# A helical minibinder on serine O-acetyltransferase

The starting design is a 63-residue minibinder that lays two helices across the strands and loops of an Actinomycetes serine O-acetyltransferase.

Target: MTNIERTQCPYGPIALKDVIRADLAANKRDPGSQILLVGLRIAQASIGRFGPRHPVSLVTIVASRLVSELLFNVELRPKTRVGPGLAIYHRTGLVVNDHAVIGQDVKLRHGVTIGHKTAGGASPLIGDRVEIGAGAIILGDITVGDDAQIAAGSVVVKDVEPGAVVAGNPAVRIR

Starting binder: MLRYPPQYQFMTPEERQEELADVRRRKAVFQDYLDENPNGEKAENVEVSLEELNEEEAFLEAQ

Predicted starting complex, target first:
């Protein structure tokens, strides 16, 4: 089992309550982000427990999407694989494709887009503890390594090495 | 790994200091870039990111 599937299904080694605690702790300054993530995790847990087409899962998916998409203008859906401790700052305009993968303790700011580069293409894999500045755009079948920093407004279309700091359009390593 | 993230709800003073150190280290990278490239093409991107880290630092210091 991959770490990614564990974050969608609150079963040992990480329980739902522990994931929610991590998300709440990561978003202490932002109750809206806390509410959004609680809804997301409940929907993910329902999918993992009952399957995506079970009535409980469908209800929680709809509720999660009403909160994120209608209330907060965030596209982050329950089927997206997201590790615990996701910090979301200011939220507005955050768009994450369903097939993207996000590790643990990632920091996302407003206006970030994570998606495929071409229709039907693969979506990015974001490692653990990555920080993504406001308005950054991350596209394609790429990996952003653990501990990387992506400066605000950057356009990332190539792999980012672990620990690298990148900036610009197109983004290039600055450290 | 099967451990709680460092941003767990009741961060210990030690965990907070570690996070502060990390934020400050990350700020230094951006600040060094600006010192070396004050009018560079990427300066505005880096300045915005530095401000974001300043905000995070202030939050952690107020904990």
């Amino acid at each position: 089992m991959t770490n990614i599937e564990r974050t969608q299904c609150p079963y040992g080694p990480i329980a739902l309550k522990d994931v929610i605690r991590a998300d709440l702790a990561a978003n202490k300054r932002d109750p809206g982000s806390q509410i959004l993530l609680v809804g997301l995790r409940i929907a993910q847990a329902s999918i993992g427990r009952f399957g995506p087409r079970h009535p409980v899962s469908l209800v929680t998916i709809v509720a999660s999407r009403l909160v994120s998409e209608l209330l907060f203008n965030v596209e982050l859906r329950p089927k997206t694989r997201v590790g615990p401790g996701l910090a979301i700052y200011h939220r507005t305009g955050l768009v994450v494709n369903d097939h993207a993968v996000i590790g643990q303790d990632v920091k996302l700011r407003h206006g970030v887009t994570i998606g495929h580069k071409t229709a039907g293409g693969a979506s990015p894999l974001i490692g653990d503890r990555v920080e993504i500045g406001a308005g950054a755009i991350i596209l394609g079948d790429i990996t952003v390594g653990d501990d990387a920093q992506i400066a605000a407004g950057s356009v990332v279309v190539k792999d980012v090495e672990p620990g690298a700091v990148v900036a610009g359009n197109p983004a290039v390593r600055i450290r | 790994m099967l451990r709680y993230p460092p941003q767990y709800q009741f961060m210990t003073p030690e965990e907070r200091q570690e996070e502060l150190a990390d934020v400050r280290r990350r700020k230094a990278v951006f600040q060094d870039y600006l010192d070396e490239n004050p009018n560079g093409e990427k300066a505005e991107n880096v300045e915005v990111s530095l401000e974001e880290l300043n905000e995070e630092e202030a939050f952690l210091e107020a904990q």

On helix 1, V29, F30 and Y33 cover a hydrophobic patch formed by target V165 and I174. On helix 2, N45 and S49 hydrogen-bond to the backbone of target A152, while E52 and E56 pair with target R109. Target residues are always marked as such, and all others belong to the binder. Every structure here, like every gain, loss or tie, is computed rather than measured.

## The charged patch around target K107 and R109

R26->Y/K42->L/E56->D is a predicted loss for binding against the starting design. R26 originally pairs with target E131, K42 lies on target A167, G168 and V172, and E56 bridges target K107 and R109. The mutant has no reliable placement, so I cannot say what replaces these contacts.

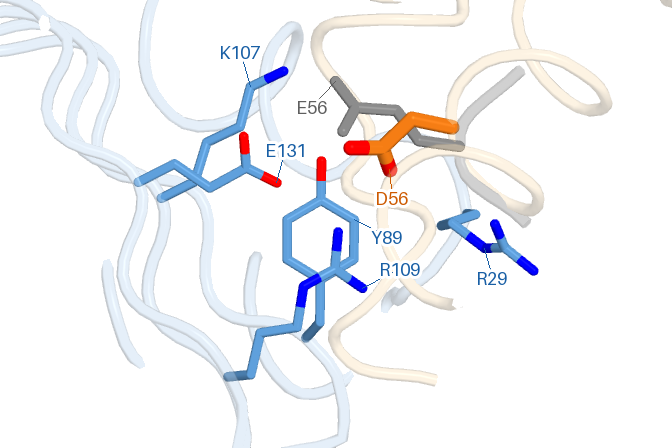
E56->D overlaid on the earlier pose, with the old side chain gray, the new one orange, and target residues including K107 and R109 blue. Here and below, any dashes link polar atoms that lie close in one sampled model; the text follows the consensus of the predictions, so the two can differ.

The computed outcome for R26->G/F30->W/E56->Q/F59->Y, compared with the running best, is a loss. It removes the salt-bridging charges at 26 and 56 and enlarges the rings that meet target V165 and I174 (F30) and target K28 and R29 (F59). Either change could matter, and the new pose is uncertain.

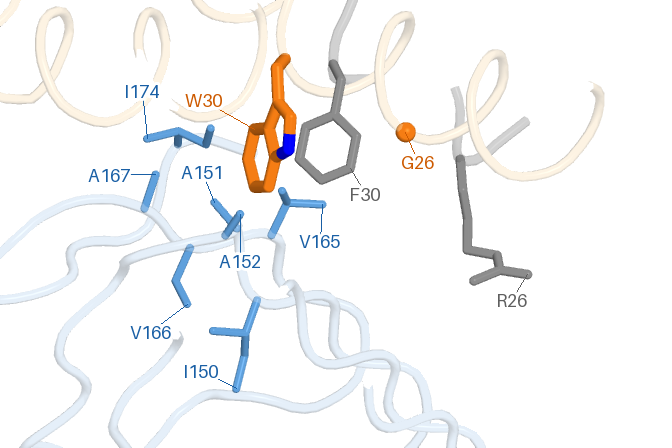
F30->W and R26->G, with target A151, V165 and I174.

Against the target, P5->N/F30->V/Y33->L/E56->Q makes for a worse predicted binder. P5 has no lasting contact to lose, but smaller side chains at 30 and 33 would cover less of target I174, and glutamine cannot form the salt bridges of E56. Without a trustworthy pose, that remains inference.

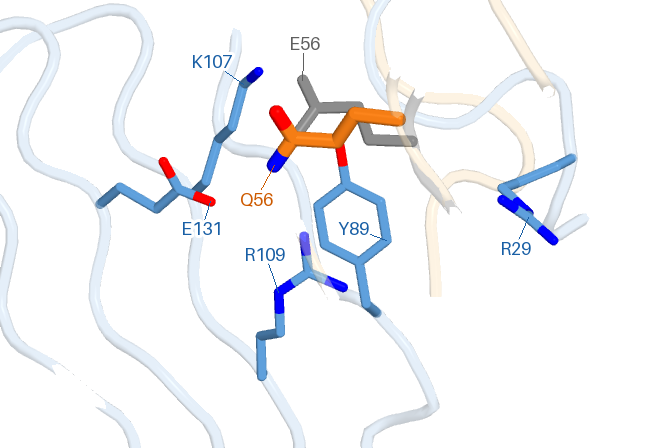
E56->Q overlaid on the earlier pose, near target K107 and R109.

With N45->L/E52->D/E56->K introduced, predicted affinity falls, and the binder finds no definite seat. Leucine lacks the amide that bonds to target A152, aspartate has less reach toward target R109, and lysine would bring a positive charge up to target K107 and R109.

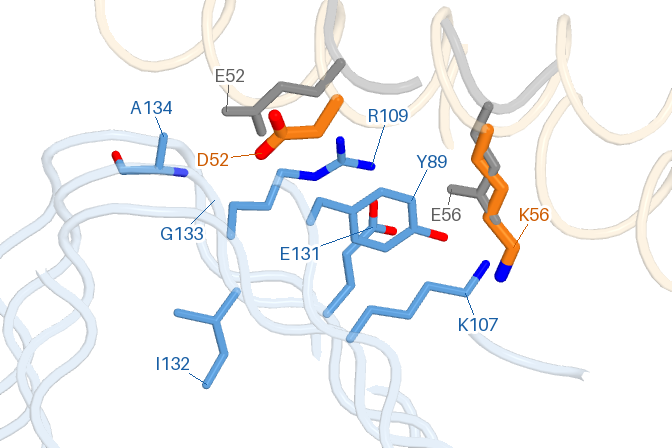
E56->K and E52->D overlaid on the earlier pose, with target K107, R109 and A134.

F10->M/E52->R/F59->H is a loss for modelled binding. F10 only grazes target K28, and F59 rests on target K28 and R29. E52 engages both target R109 and the backbone of target A134, so I suspect the charge reversal, though the mutant's contacts are unresolved.

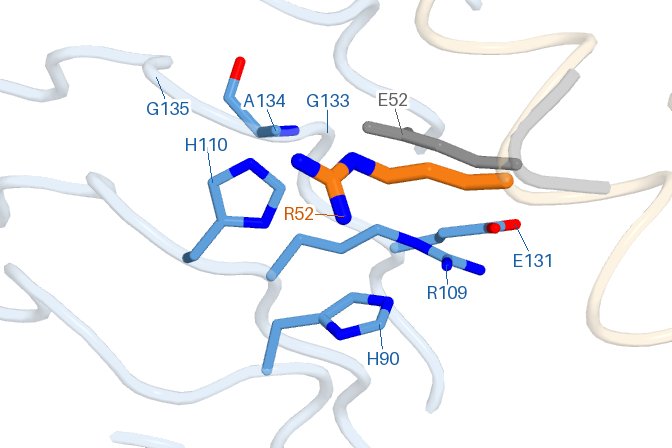
E52->R overlaid on the earlier pose, beside target R109 and A134.

The predicted outcome for L2->S/Q7->P/E56->D is a wash, leaving the starting design as the running best. Positions 2 and 7 have little contact before or after. D56 keeps the salt bridge to target R109 and trades target K107 for target R29, suggesting that a shorter acid can serve here.

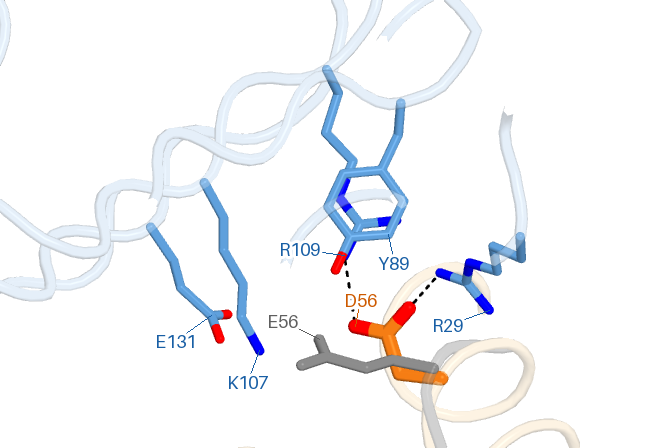
E56->D among target R29, K107 and R109.

## Target E131 and the turn at target A152

R26->Q/N37->E/V48->W/E51->R makes for a better predicted binder and becomes the running best. Q26 gives up the salt bridge to target E131 but still rests against it, and no longer puts a positive charge near target K107. Where valine touches only target A152, W48 also spreads over target A134 and G153, small residues that leave room for a flat ring.

Positions 37 and 51 make no steady contact. The pose shifts, pairing E15 with target K28 and E19 with target R29, while Q9 loses its hydrogen bond to target K28. Broader packing and reduced repulsion are both plausible causes, but neither is isolated.

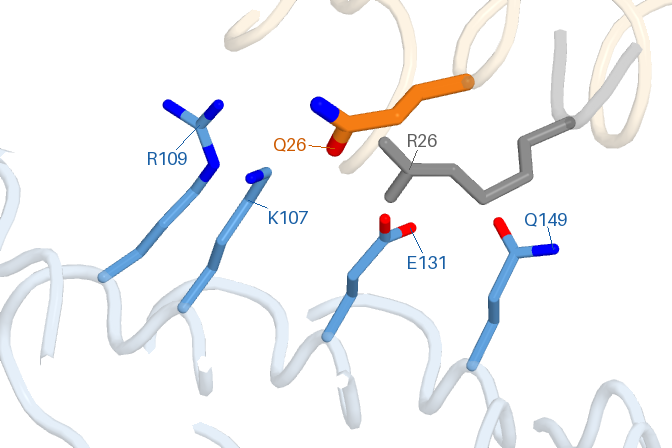
R26->Q, with target K107, E131 and Q149.

With R3->Q/R25->E/V29->I/N45->L added to this design, computed affinity falls sharply, and no dependable pose emerges. In the running best, R3 touches target H90 and V29 touches target V165. More worrying are the reversal of R25, which pairs with target E131, and the loss of the N45 amide, which bonds to the backbone of target A152 and G168.

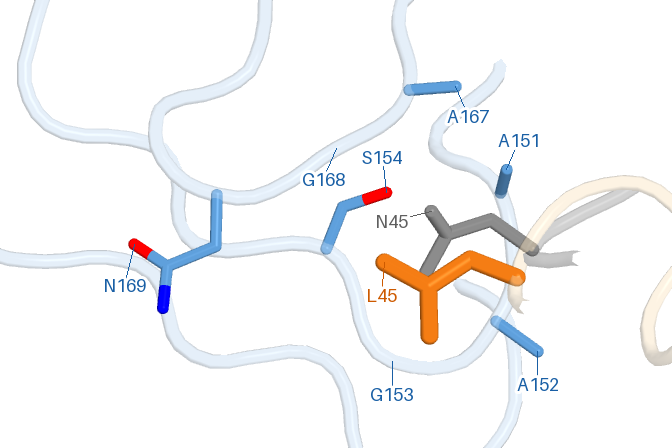
N45->L beside target A152 and G168.

## Target K28, R29 and R109

Y8->T/E15->K/E56->V is a large predicted loss for binding. Y8 merely brushes target R29, but E15 pairs with target K28, and E56 with target R29 and R109. The new arrangement is uncertain, though stripping acids from opposite a basic surface probably hurts.

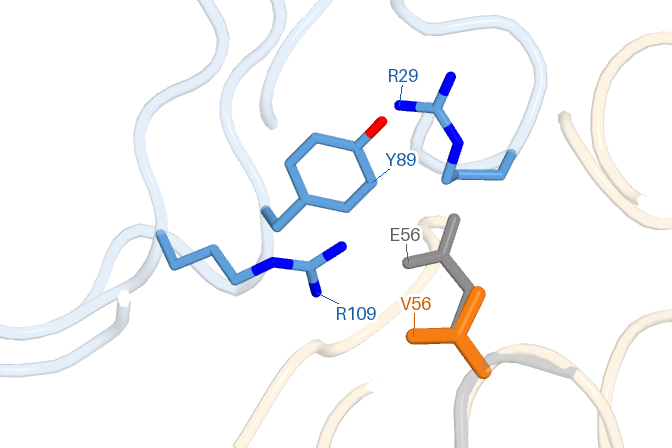
E56->V overlaid on the earlier pose, with target R29, Y89 and R109.

Relative to the running best, the modelled outcome for M11->R/E15->K/E36->R/W48->Y is a heavy loss. Positive charges replace the acids paired with target K28 and R175, and another arrives near target K28 at position 11. Tyrosine also offers less surface than W48. Repulsion seems likely, but there is no credible pose to inspect.

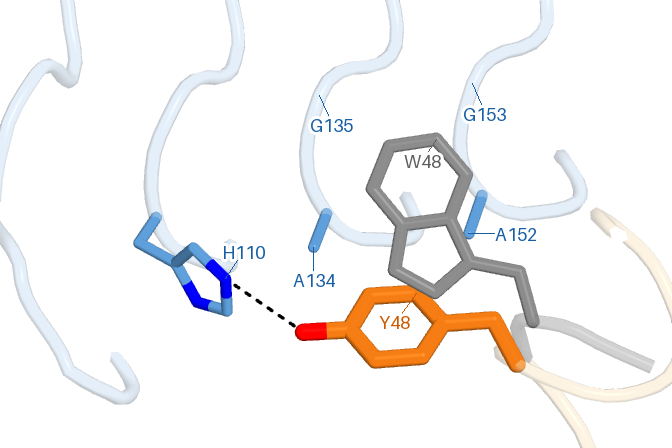
W48->Y, with target A134, A152 and G153.

Q7->P/V29->P/E56->D makes for a far better predicted binder, and all three substitutions pass into the running best. P7 stays off the target, P29 keeps valine's contact with target V165, and D56 holds target R29 and R109 while leaving target Y89.

Elsewhere, E52 regains its salt bridge to target R109 and Q26 adds a backbone hydrogen bond with target Q149, while target R175 loses its salt bridge with D32 and its packing with Y33. These exchanges hardly explain so large a gain. The prolines may alter the backbone's shape or stiffness, but that is a guess.

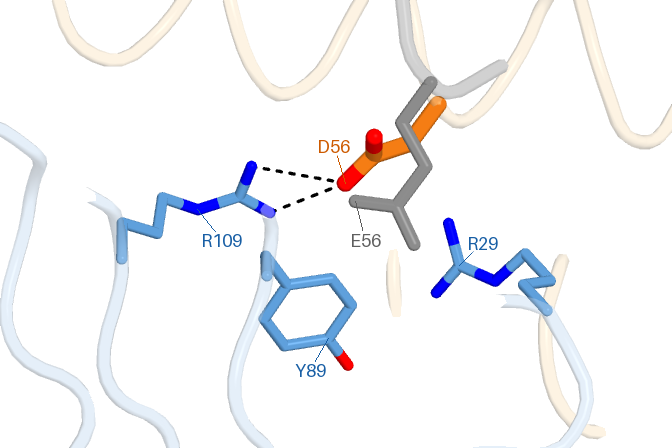
E56->D, with target R29, Y89 and R109.

## The strands from target K107 to R175

With Q26->V/P29->L/K42->V introduced, expected affinity drops steeply. V26 touches target Q149 but loses the hydrogen bond there, along with contact to target K107 and E131. V42 no longer reaches target I174. L29 still meets target V165, so any cost at that position may be conformational.

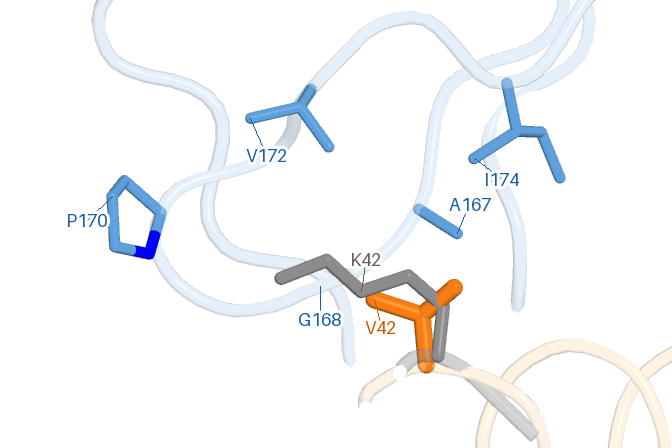
K42->V near target A167, G168 and I174.

F10->W/D22->W/D32->V/E52->M is a major loss for predicted binding. W22 and M52 lie against target K107 and R109, respectively, without the former salt bridges. V32 exchanges a hydrogen bond with target R175 for packing, and W10 just grazes target K28. Nonpolar contact seems a poor substitute for charge pairing here.

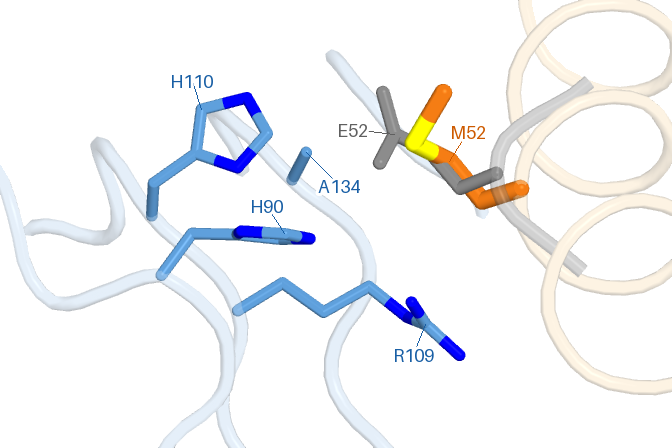
E52->M beside target R109 and A134.

The computed outcome for R3->K/Q9->E/F30->L/L53->Q is a large loss against the running best. K3 lets go of target H90, E9 makes no steady contact, L30 moves from target V165 to I174, and Q53 meets target A152. The binder shifts, and despite some new contacts, the broken salt bridges of E15, E19 and D22 may cost it more.

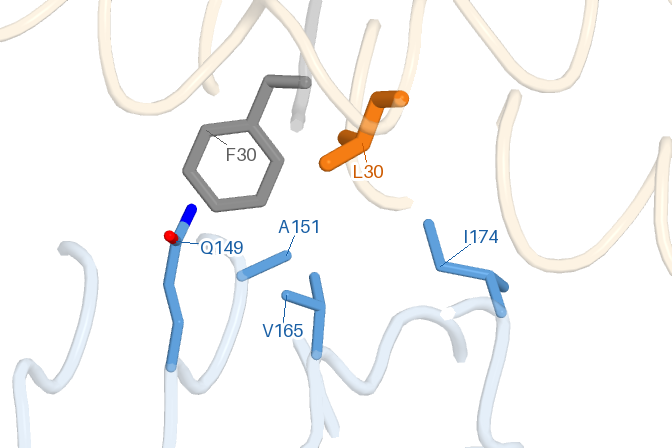
F30->L, with target A151, V165 and I174.

R3->N/Q26->L/N45->V/W48->I makes for a much worse modelled binder. N3 leaves target H90, and L26 leaves target K107 while keeping the backbone bond with target Q149. V45 loses the hydrogen bond to target A152, and I48 covers only that alanine, which probably loosens the hold on this turn.

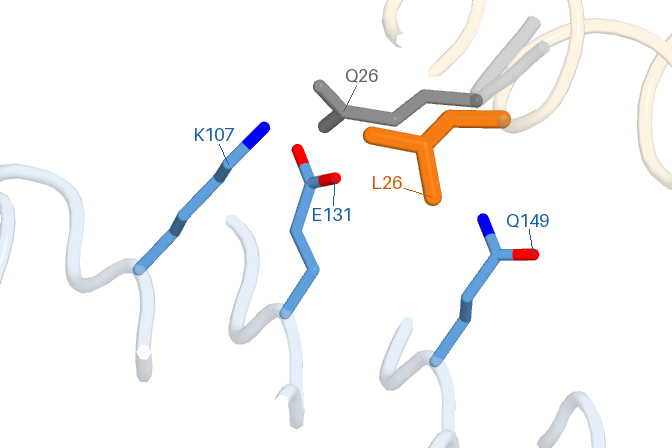
Q26->L among target K107, E131 and Q149.

With Y33->F/E36->K/L53->I introduced, predicted affinity holds about steady, and the running best is kept. F33 covers target I174 as tyrosine does, and position 53 still only skims target R109. K36 forfeits the salt bridge to target R175. That bridge may be dispensable, or offset by new contacts such as E41 bonding to the backbone of target N169.

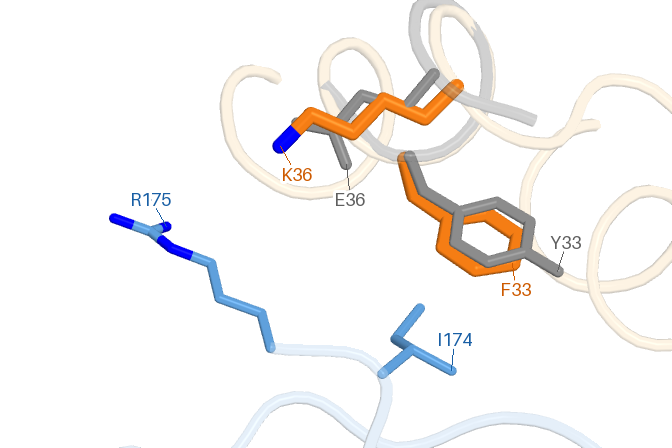
Y33->F and E36->K, with target I174 and R175.

Y4->F/Q26->E/F30->Y is a predicted loss for binding. F4 loses tyrosine's hydrogen bond to target R29 and its packing against target R29 and H90. E26 gains a salt bridge to target K107 but sits beside the like charge of target E131. Y30 keeps phenylalanine's partners, so I lean toward the other two as causes.

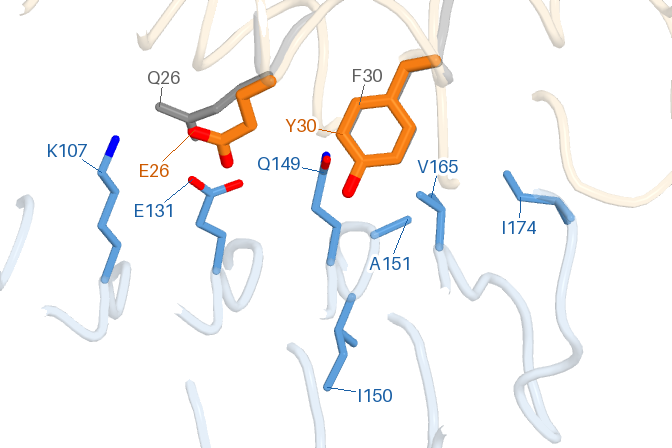
Q26->E and F30->Y, with target K107, E131, A151 and V165.

## The backbone around target A152

Compared with the running best, the predicted outcome for D22->A/F30->Y/N45->F/D56->N is a severe loss. It neutralizes the acids facing target K107, R29 and R109, adds a hydroxyl near target V165, and puts a bulky ring where N45 bonds to target A152. The pose is too uncertain to show the consequences.

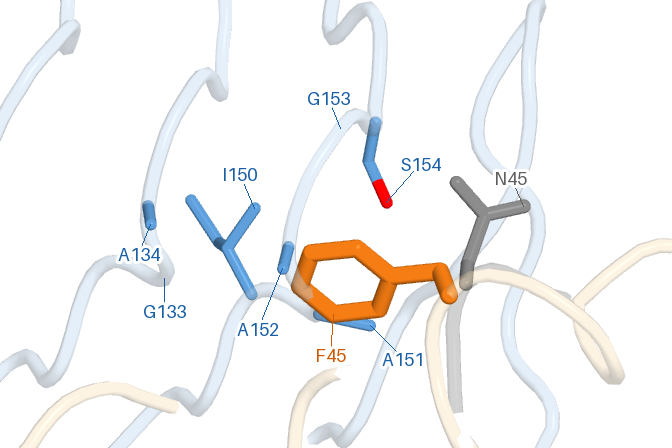
N45->F overlaid on the earlier pose, near target A151, A152 and G153.

P5->D/Y33->W/S49->D/F59->H makes for a far worse predicted binder, with no settled placement. It alters the packing partners of target P31 (P5), I174 (Y33) and R29 (F59). S49 bonds to the backbone of target A152, where a larger, charged aspartate may fit poorly.

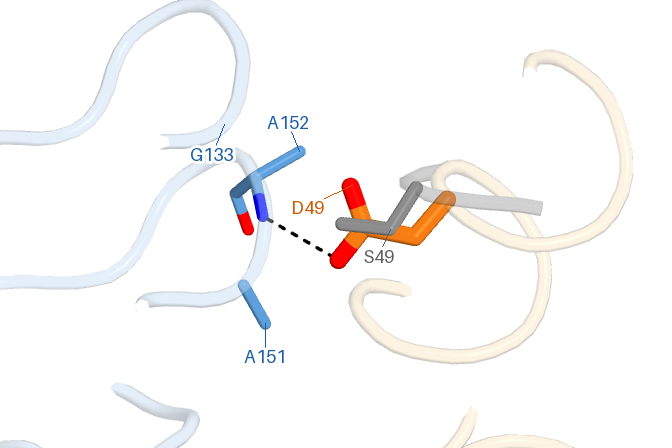
S49->D beside target G133, A151 and A152.

## The interface as a whole

The best design carries Q7->P/R26->Q/V29->P/N37->E/V48->W/E51->R/E56->D. It is predicted to bind far better than the start, with a confidently modelled interface.

Final binder: MLRYPPPYQFMTPEERQEELADVRRQKAPFQDYLDEEPNGEKAENVEWSLRELNEDEAFLEAQ

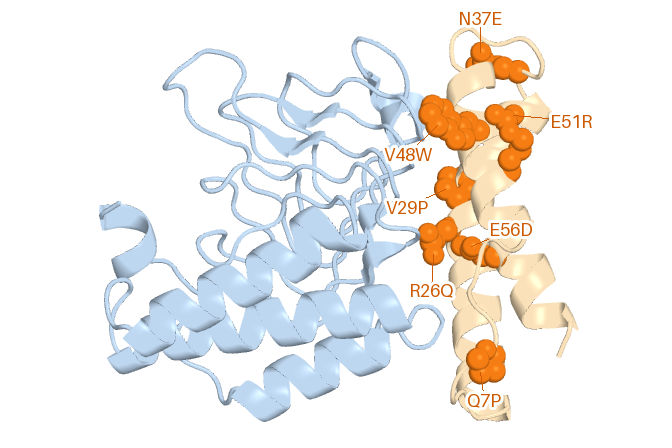
The final complex, with the target pale blue, the binder pale orange and side chains that differ from the start as orange spheres.

Because the substitutions come in groups, each positional preference is an inference. The predictions favor acids opposite target K28, R29, K107 and R109, supplied by E15, E19, D22, E52 and D56. Beside target E131 they favor a positive R25, with a neutral, polar Q26 between that acid and target K107. The turn at target A152 appears to want small hydrogen-bonding side chains at 45 and 49 and a broad tryptophan at 48. Over target V165 and I174, the favored set is P29, F30 and either tyrosine or phenylalanine at 33, while R3 and Y4 cover target H90.

The predictions argue against neutralizing or reversing the central acids, making 26 or 45 hydrophobic, and shrinking the rings at 30 and 48. The edge near target R175 looks more forgiving.